# Fitting a minibinder to a helical face of a DUF4298 protein

The binder covers a helical surface of a Sphingobacterium DUF4298 domain-containing protein, where hydrophobic side chains lie among polar and charged ones in a patch reaching the C-terminus.

Target sequence: MKERIDNIIKMEDHLNKLQELVTEVEKMREKWAGAQIDFQELISYYNSSVWRDDVEAYDQGTIPSDVRCGVLSEDAIYNLIVEQHSLAIQLIKTAANILDN

Starting 90-residue minibinder: MIDYDSFIEITLSGKRGEAILRLLLENGKPVGVELVKQPPKESAGFASSIALTGLKSVLNSSAEMAKEFAEELKEDEKVKVRIADAEDAN

In silico complex, binder last:
């Protein structure tokens, strides 16, 4: 009887923690899905002549030093695109694992 | 109303159900997403939501990136990938 009760307590703890995890994952999924319009704007900027002109302005020192310009690095936007593609693959594989179990 | 000439179809199957999604292509570029089949909500509705969100995130990428995406997915035995012309959408 004591072992039964100890196991029930353990399984209840697992249930509560996993319910919280699933809730947080769905929250982040919704947030990421909602950010896709911003992501498309960033891609358009990276592929535009405006991005190149802004990089030149940065190199010439005409942008105030208190303005964060990480977006003007050669690789920042590109690396984000690649990272998002990799995450998309991982999410599809995760979906396959959910269906398999 | 999305014009497309081909698609990458992704089939996810397991004991909890099956999801079928399509990445719609125009000249190899992802221009749309379609949820063709959804598993029962009570068993696996979350899985299709995750897969759909992932697929939507590759919209407007290059044709080369879409091809690499499909090739990497084909390496996973749990994921079935079919590339087909829009006329063969059955």
């Amino acid at each position: 009887m004591k072992e039964r009760i100890d196991n029930i307590i353990k399984m209840e703890d697992h249930l509560n923690k996993l319910q919280e995890l699933v809730t947080e994952v769905e929250k982040m999924r919704e947030k990421w899905a909602g950010a896709q319009i911003d992501f498309q704007e960033l891609i358009s900027y990276y592929n535009s002549s405006v991005w190149r002109d802004d990089v030149e302005a940065y190199d010439q020192g005409t942008i105030p030093s208190d303005v964060r310009c990480g977006v003007l690095s050669e690789d920042a936007i590109y690396n984000l695109i690649v990272e998002q593609h990799s995450l998309a693959i991982q999410l599809i594989k995760t979906a396959a694992n959910i269906l398999d179990n | 109303m999305i014009d497309y000439d081909s698609f990458i179809e992704i089939t996810l199957s397991g004991k909890r159900g099956e999801a079928i999604l399509r990445l719609l292509l125009e000249n190899g570029k992802p221009v749309g997403v379609e949820l063709v089949k959804q598993p029962p909500k009570e068993s696996a509705g979350f899985a299709s939501s995750i897969a759909l969100t992932g697929l939507k995130s590759v919209l407007n990428s290059s044709a080369e990136m879409a091809k690499e995406f499909a090739e990497e997915l084909k390496e996973d035995e749990k994921v079935k990938v079919r590339i087909a012309d829009a006329e063969d959408a059955n």

All structures and changes in binding described here are computed, and none has been checked by experiment. Each round makes substitutions in the best design so far, called the parent. Residues belong to the binder unless marked as the target's.

## The binder's helices and first loop

Problem 1. How do Lys15Leu in a loop and Ser49Glu and Thr53Tyr in helix 1 fare?

Solution. Predicted binding is weaker, so the starting design stays. Tyr53 trades threonine's hydrogen bond with target Arg29 for bonds to the target backbone, while Glu49 loses contact with that arginine. Disturbing this site may be the cost.

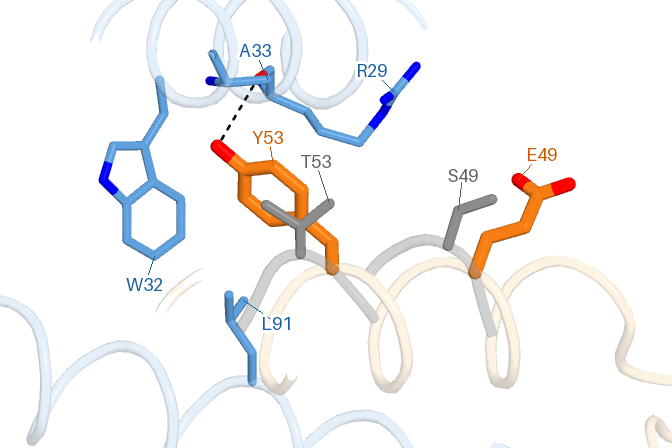
Thr53Tyr and Ser49Glu, old side chains gray and new ones orange, with target Arg29, Trp32, Ala33 and Leu91 in blue. Only one of the repeated predictions is pictured each time, with dashes for its possible hydrogen bonds; the text goes by what most predictions agree on, which may be fewer bonds.

Problem 2. What follows from Ser13Pro in a loop, Val58Met in helix 1 and Phe69Leu in helix 2?

Solution. Predicted affinity is higher, and this becomes the parent. Pro13 gains contact with target Ala96, Leu99 and Asp100, and Met58 keeps target His85. Phe69 touched target Ala88, Ile89 and Ile92, whereas leucine retains only Ile89. This round alone cannot apportion credit.

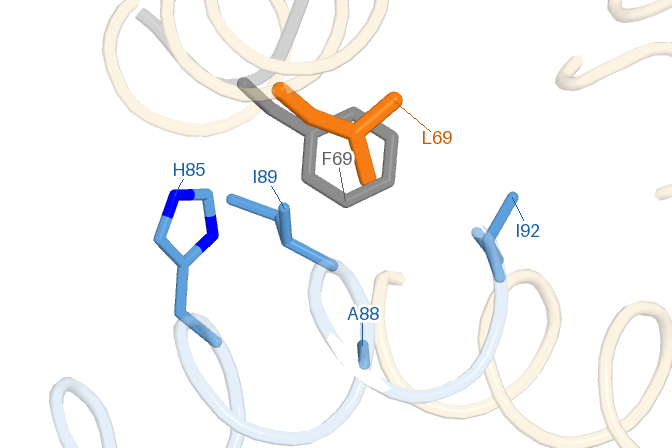
Phe69Leu with target His85, Ala88, Ile89 and Ile92.

Problem 3. What about Lys15Arg with Glu68Phe and Glu72Phe in helix 2?

Solution. Predicted binding is far weaker. Arg15 hydrogen-bonds to the backbone of target Asn101, but Phe68 finds no stable partner and Phe72 forfeits the salt bridge to target Lys93. Aromatic rings may suit this polar edge poorly.

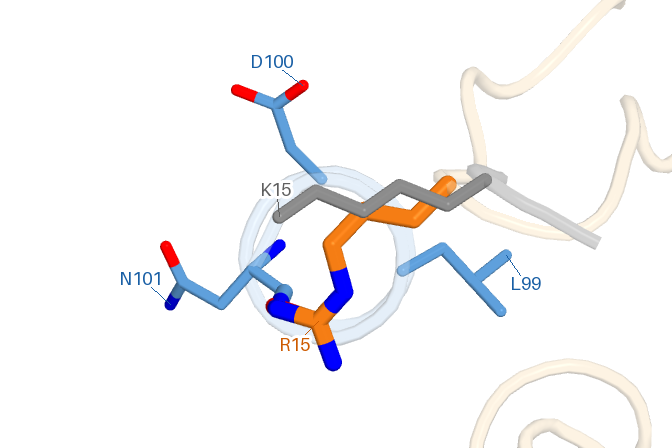
Lys15Arg with target Leu99, Asp100 and Asn101.

## Along the target's C-terminal helix

Problem 4. How do Leu12Tyr in strand 1 and Asp76Ser in a loop fare?

Solution. The variant is a poorer predicted binder. Tyr12 adds target Ile92 and Ala95 to its contacts, neighbouring Pro13 loses its own, and Ser76 still meets target Lys93. The ring may be too bulky here.

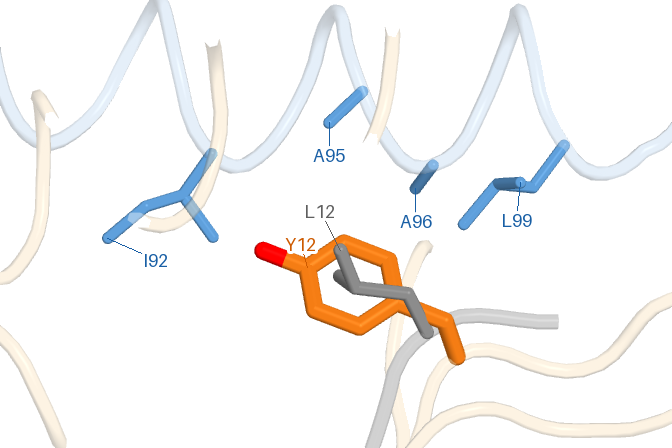
Leu12Tyr with target Ile92, Ala95, Ala96 and Leu99.

Problem 5. What do Pro13Arg, Met58Tyr and Leu73His do?

Solution. They are predicted to be severely damaging, leaving no reliable bound arrangement to inspect. In the parent, Leu73 of helix 2 rests against target Ile92 and Lys93, where polar histidine may fit badly, though the other substitutions could contribute.

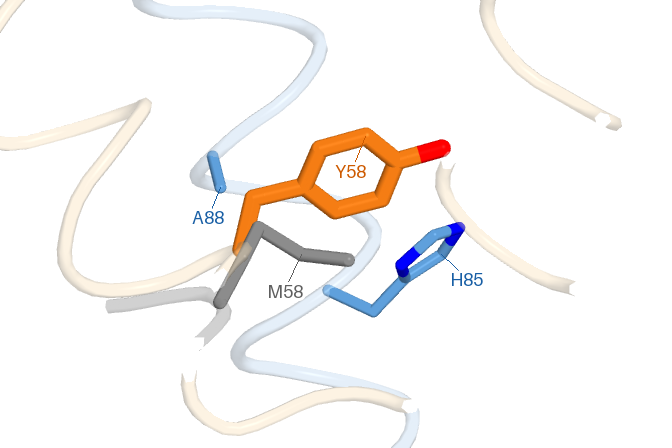
Met58Tyr with target His85 and Ala88.

Problem 6. What results from Ser49Gln, Ile50Val and the loop substitution Lys78Glu?

Solution. Predicted affinity is lower. Positions 49 and 50 keep their partners, but Glu78 puts a negative charge beside target Asp100, where lysine made a salt bridge. Repulsion is a plausible cause.

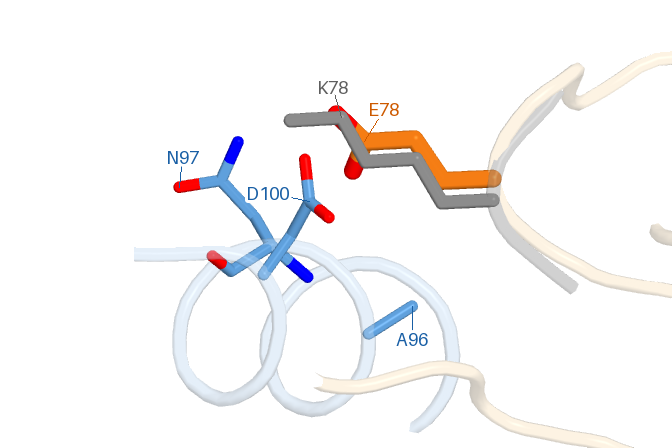
Lys78Glu with target Ala96, Asn97 and Asp100.

Problem 7. How does helix 2 respond to Leu69Ile and Glu72Ser?

Solution. Predicted binding is weaker. Both positions still touch target Ile89, but serine cannot form a salt bridge with target Lys93. Ile69 gains target His85 as Met58 loses it, suggesting that the β-branched side chain shifts nearby packing.

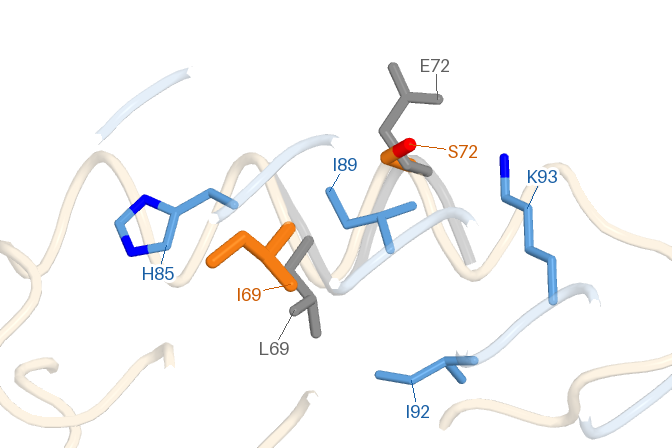
Leu69Ile and Glu72Ser with target His85, Ile89, Ile92 and Lys93.

Problem 8. What about Ser49Met, Met58Leu and Glu68Ser?

Solution. They are predicted to be tolerated, and the parent stays. Met49 keeps target Arg29 and Leu58 keeps target His85. Glu72's salt bridge disappears here too, so its loss alone probably does not explain rounds 3 and 7.

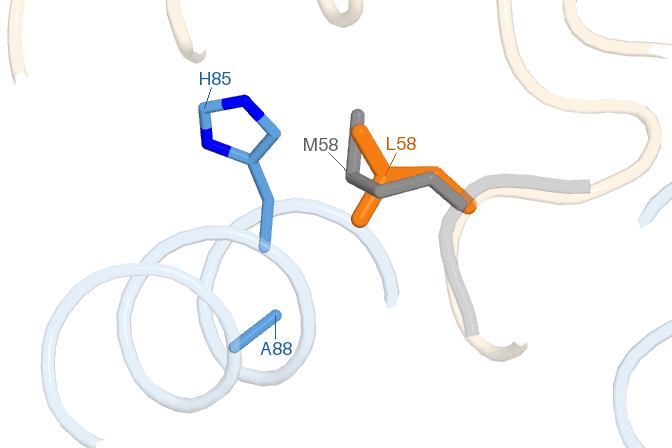
Met58Leu with target His85 and Ala88.

## Helix 1 and the loop beside the target's C-terminus

Problem 9. How does Thr53Tyr fare alongside Lys56Asn?

Solution. The pair is predicted to be damaging. Tyr53 reaches target Leu91 but loses threonine's hydrogen bond to target Arg29, while Asn56 gives up only a marginal contact. With round 1, this suggests that tyrosine is a poor fit.

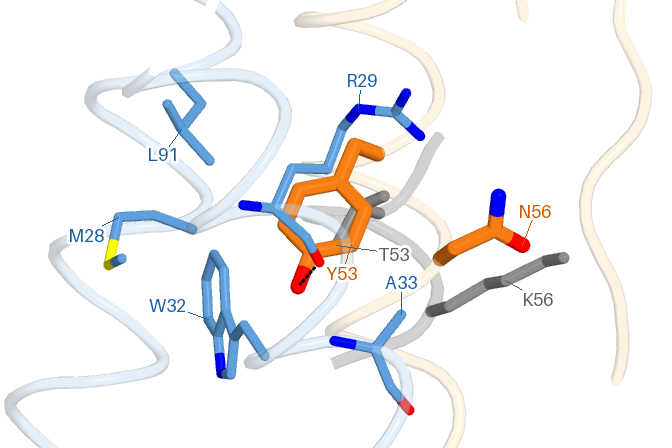
Thr53Tyr and Lys56Asn with target Arg29, Trp32, Ala33 and Leu91.

Problem 10. What happens with the reversions Pro13Ser and Met58Val?

Solution. Predicted affinity is about the same, and the parent stays. Proline's packing vanishes, but Lys15 and Arg16 regain backbone hydrogen bonds to target Leu99. Only Phe69Leu separates this variant from the start, so it appears to carry round 2's gain, perhaps because leucine fits more easily.

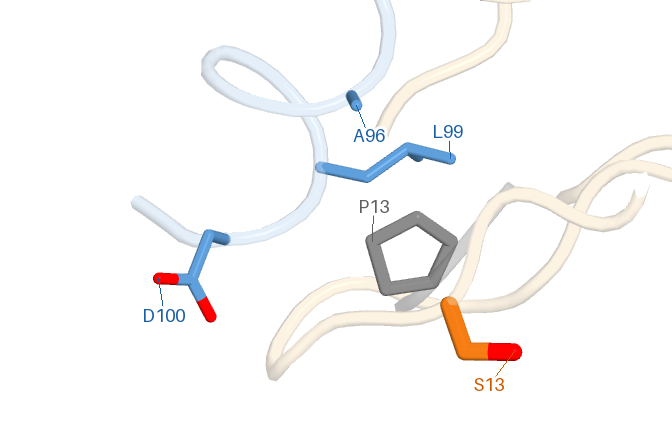
Pro13Ser with target Ala96, Leu99 and Asp100.

Problem 11. What do Pro13Met, Ala47Trp in helix 1 and Val79Leu in a loop do?

Solution. They make a poorer predicted binder. Met13 only grazes the target, while Leu79 gains packing. Trp47 meets the same target residues as alanine (Ala95, Ile98 and Leu99), so its bulk may crowd an already close fit.

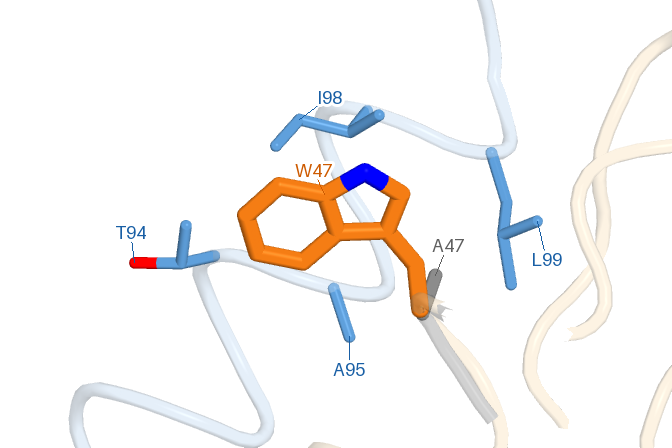
Ala47Trp with target Ala95, Ile98 and Leu99.

Problem 12. How do Lys15Gln, Ser49Arg and Asp76Glu fare?

Solution. Predicted binding is essentially unchanged, and none is kept. Gln15 hydrogen-bonds to the backbone of target Asn101. Arg49 forms a salt bridge with target Glu26 but approaches positively charged target Arg29, effects that may cancel.

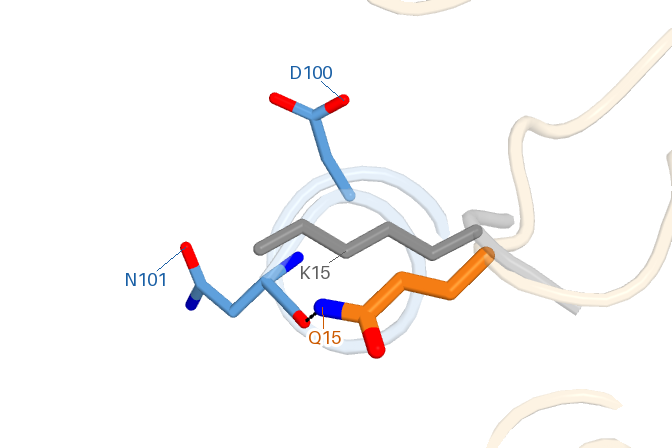
Lys15Gln with target Asp100 and Asn101.

Problem 13. What follows from Pro13Val, Ser43Asn and Ala51Thr?

Solution. The set is predicted to be tolerated, leaving the parent in place. Asn43 has no steady partner, and Thr51 keeps alanine's contact with target Ile92. Val13 loses proline's packing, possibly offset by Lys15's restored backbone bond to target Leu99.

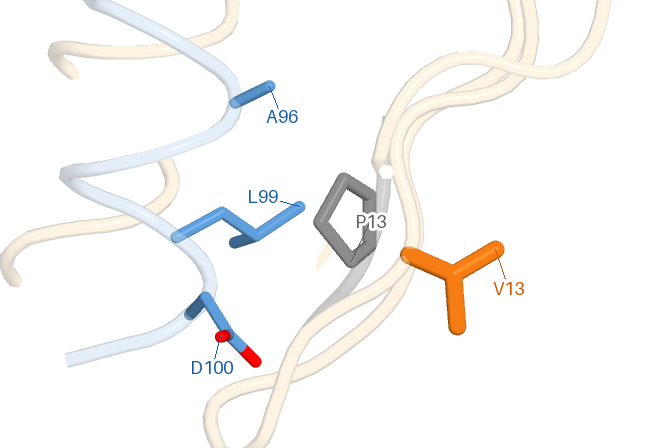
Pro13Val with target Ala96, Leu99 and Asp100.

## Across the target's neighbouring helices

Problem 14. What about Asn60His in helix 1, with Ser43Lys and Val79Ile in loops?

Solution. Predicted binding is stronger, and all three are carried forward. Asn60 touched target Gln40; histidine also reaches target Ile43 and hydrogen-bonds to target Gln36. Ile79 lies against target Lys93 and Ala96, where valine hardly reached. Lys43 has no lasting contact, so positions 60 and 79 are the likelier contributors.

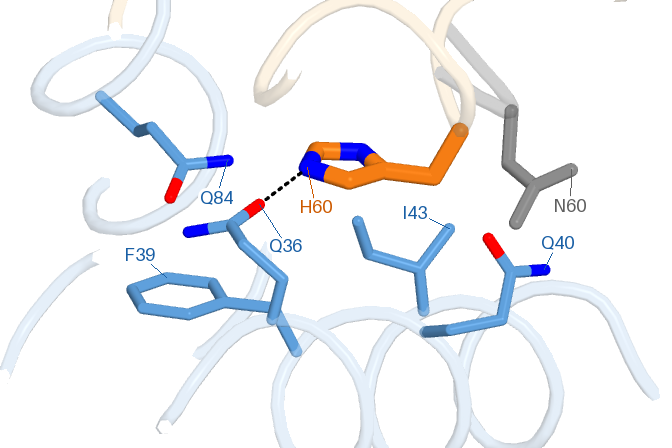
Asn60His with target Gln36, Gln40 and Ile43.

Problem 15. What results from Leu12Val and Leu73His?

Solution. Predicted affinity is far lower, and the binder cannot be placed reliably. The parent's leucines cover target Ile92, Lys93, Ala96 and Leu99. Leu73His, shared with round 5, is the leading suspect, although neither round isolates it.

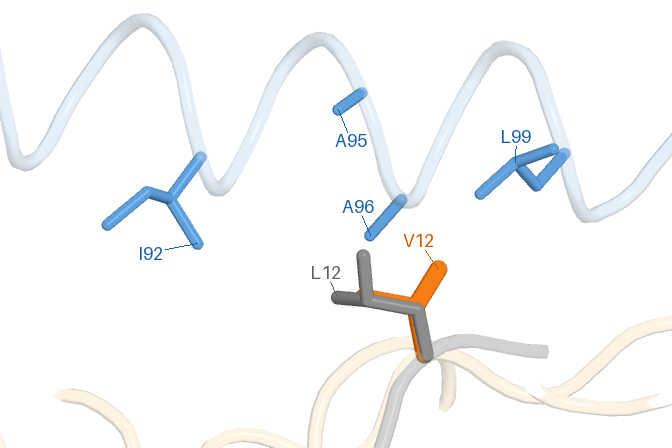
Leu12Val laid onto the parent's pose, with target Ile92, Ala95, Ala96 and Leu99.

Problem 16. How does helix 1 respond to Gly54Ala and His60Val?

Solution. This is a better predicted binder and becomes the parent. Alanine's methyl meets target Trp32, Ala88 and Ile92, which glycine scarcely touched. Val60 gives up the hydrogen bond to target Gln36 but adds target Phe39 and Ile81. Either may improve hydrophobic packing, and alanine also favors helix formation.

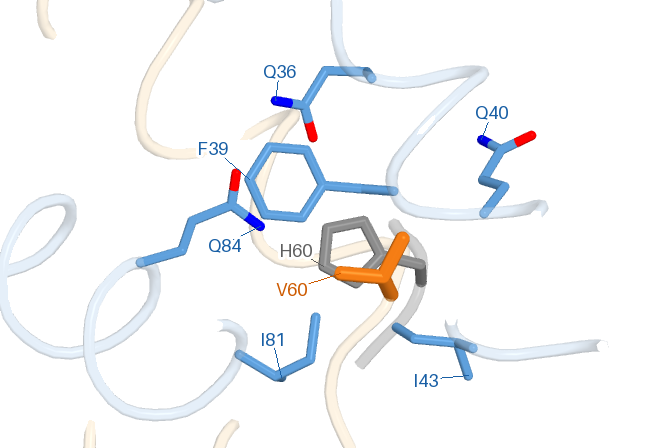
His60Val with target Gln36, Phe39, Gln40, Ile43 and Ile81.

Problem 17. What do Ile50Leu, Glu68Leu and Leu69Met do?

Solution. Predicted affinity hardly moves, and the parent stays. Leu50 keeps target Leu91 and adds target Arg29, while Met69 retains target Ile89. Leu68 loses glutamate's hydrogen bond to target His85, which seems dispensable or compensated.

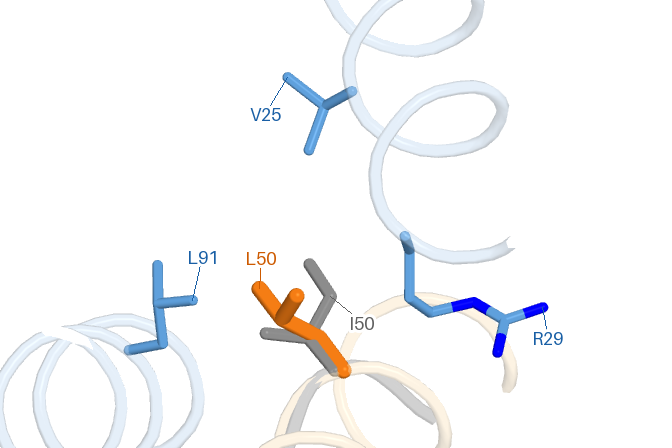
Ile50Leu with target Val25, Arg29 and Leu91.

Problem 18. How do Leu12Tyr, Ala47Phe and Thr53Ser fare?

Solution. Predicted binding is weaker. Tyr12 gains no partners, and Phe47 loses target Ala95. Ser53 preserves the hydrogen bond to target Arg29 but, lacking threonine's methyl, loses target Trp32 and Ala33. Crowding and lost packing may both contribute.

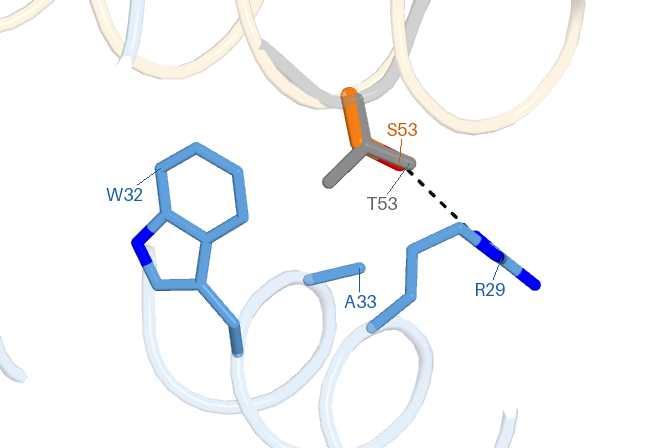
Thr53Ser with target Arg29, Trp32 and Ala33.

## The whole interface

The best design comes from round 16 and carries Ser13Pro, Ser43Lys, Gly54Ala, Val58Met, Asn60Val, Phe69Leu and Val79Ile. Its interface is confidently modelled, and its predicted binding is far stronger than the starting design's.

Final sequence: MIDYDSFIEITLPGKRGEAILRLLLENGKPVGVELVKQPPKEKAGFASSIALTALKSMLVSSAEMAKELAEELKEDEKIKVRIADAEDAN

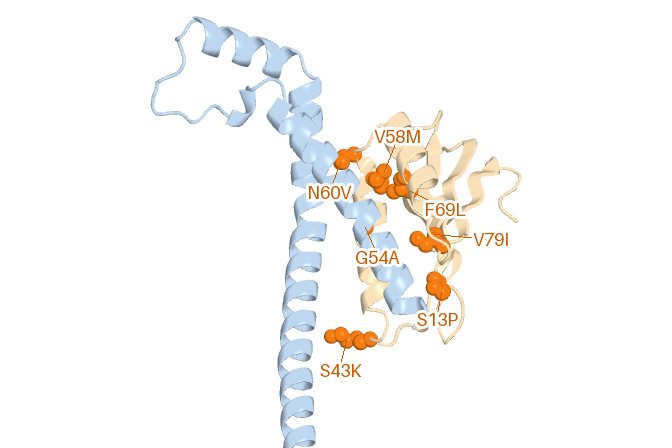
The final complex, target pale blue and binder pale orange, with side chains that differ from the start as orange spheres.

The predictions favor aliphatic side chains of modest size along the target's C-terminal helix: leucine at binder positions 12, 69 and 73, alanine at 47 and isoleucine at 79. Where helix 1 spans the neighbouring target helices, they favor Ala54 and Val60. The preferred polar residues are Thr53, which both packs and hydrogen-bonds at target Arg29, and Lys78 opposite target Asp100. Binder positions 13, 43, 49 and 58 accept several side chains.

The predictions disfavor designs with aromatic rings at binder positions 12, 47, 53 or 69, paired phenylalanines at 68 and 72, histidine at 73 or glutamate at 78. Most of these preferences are inferred from combined substitutions, but together they suggest that matching size and charge matters more on this surface than simply adding contacts.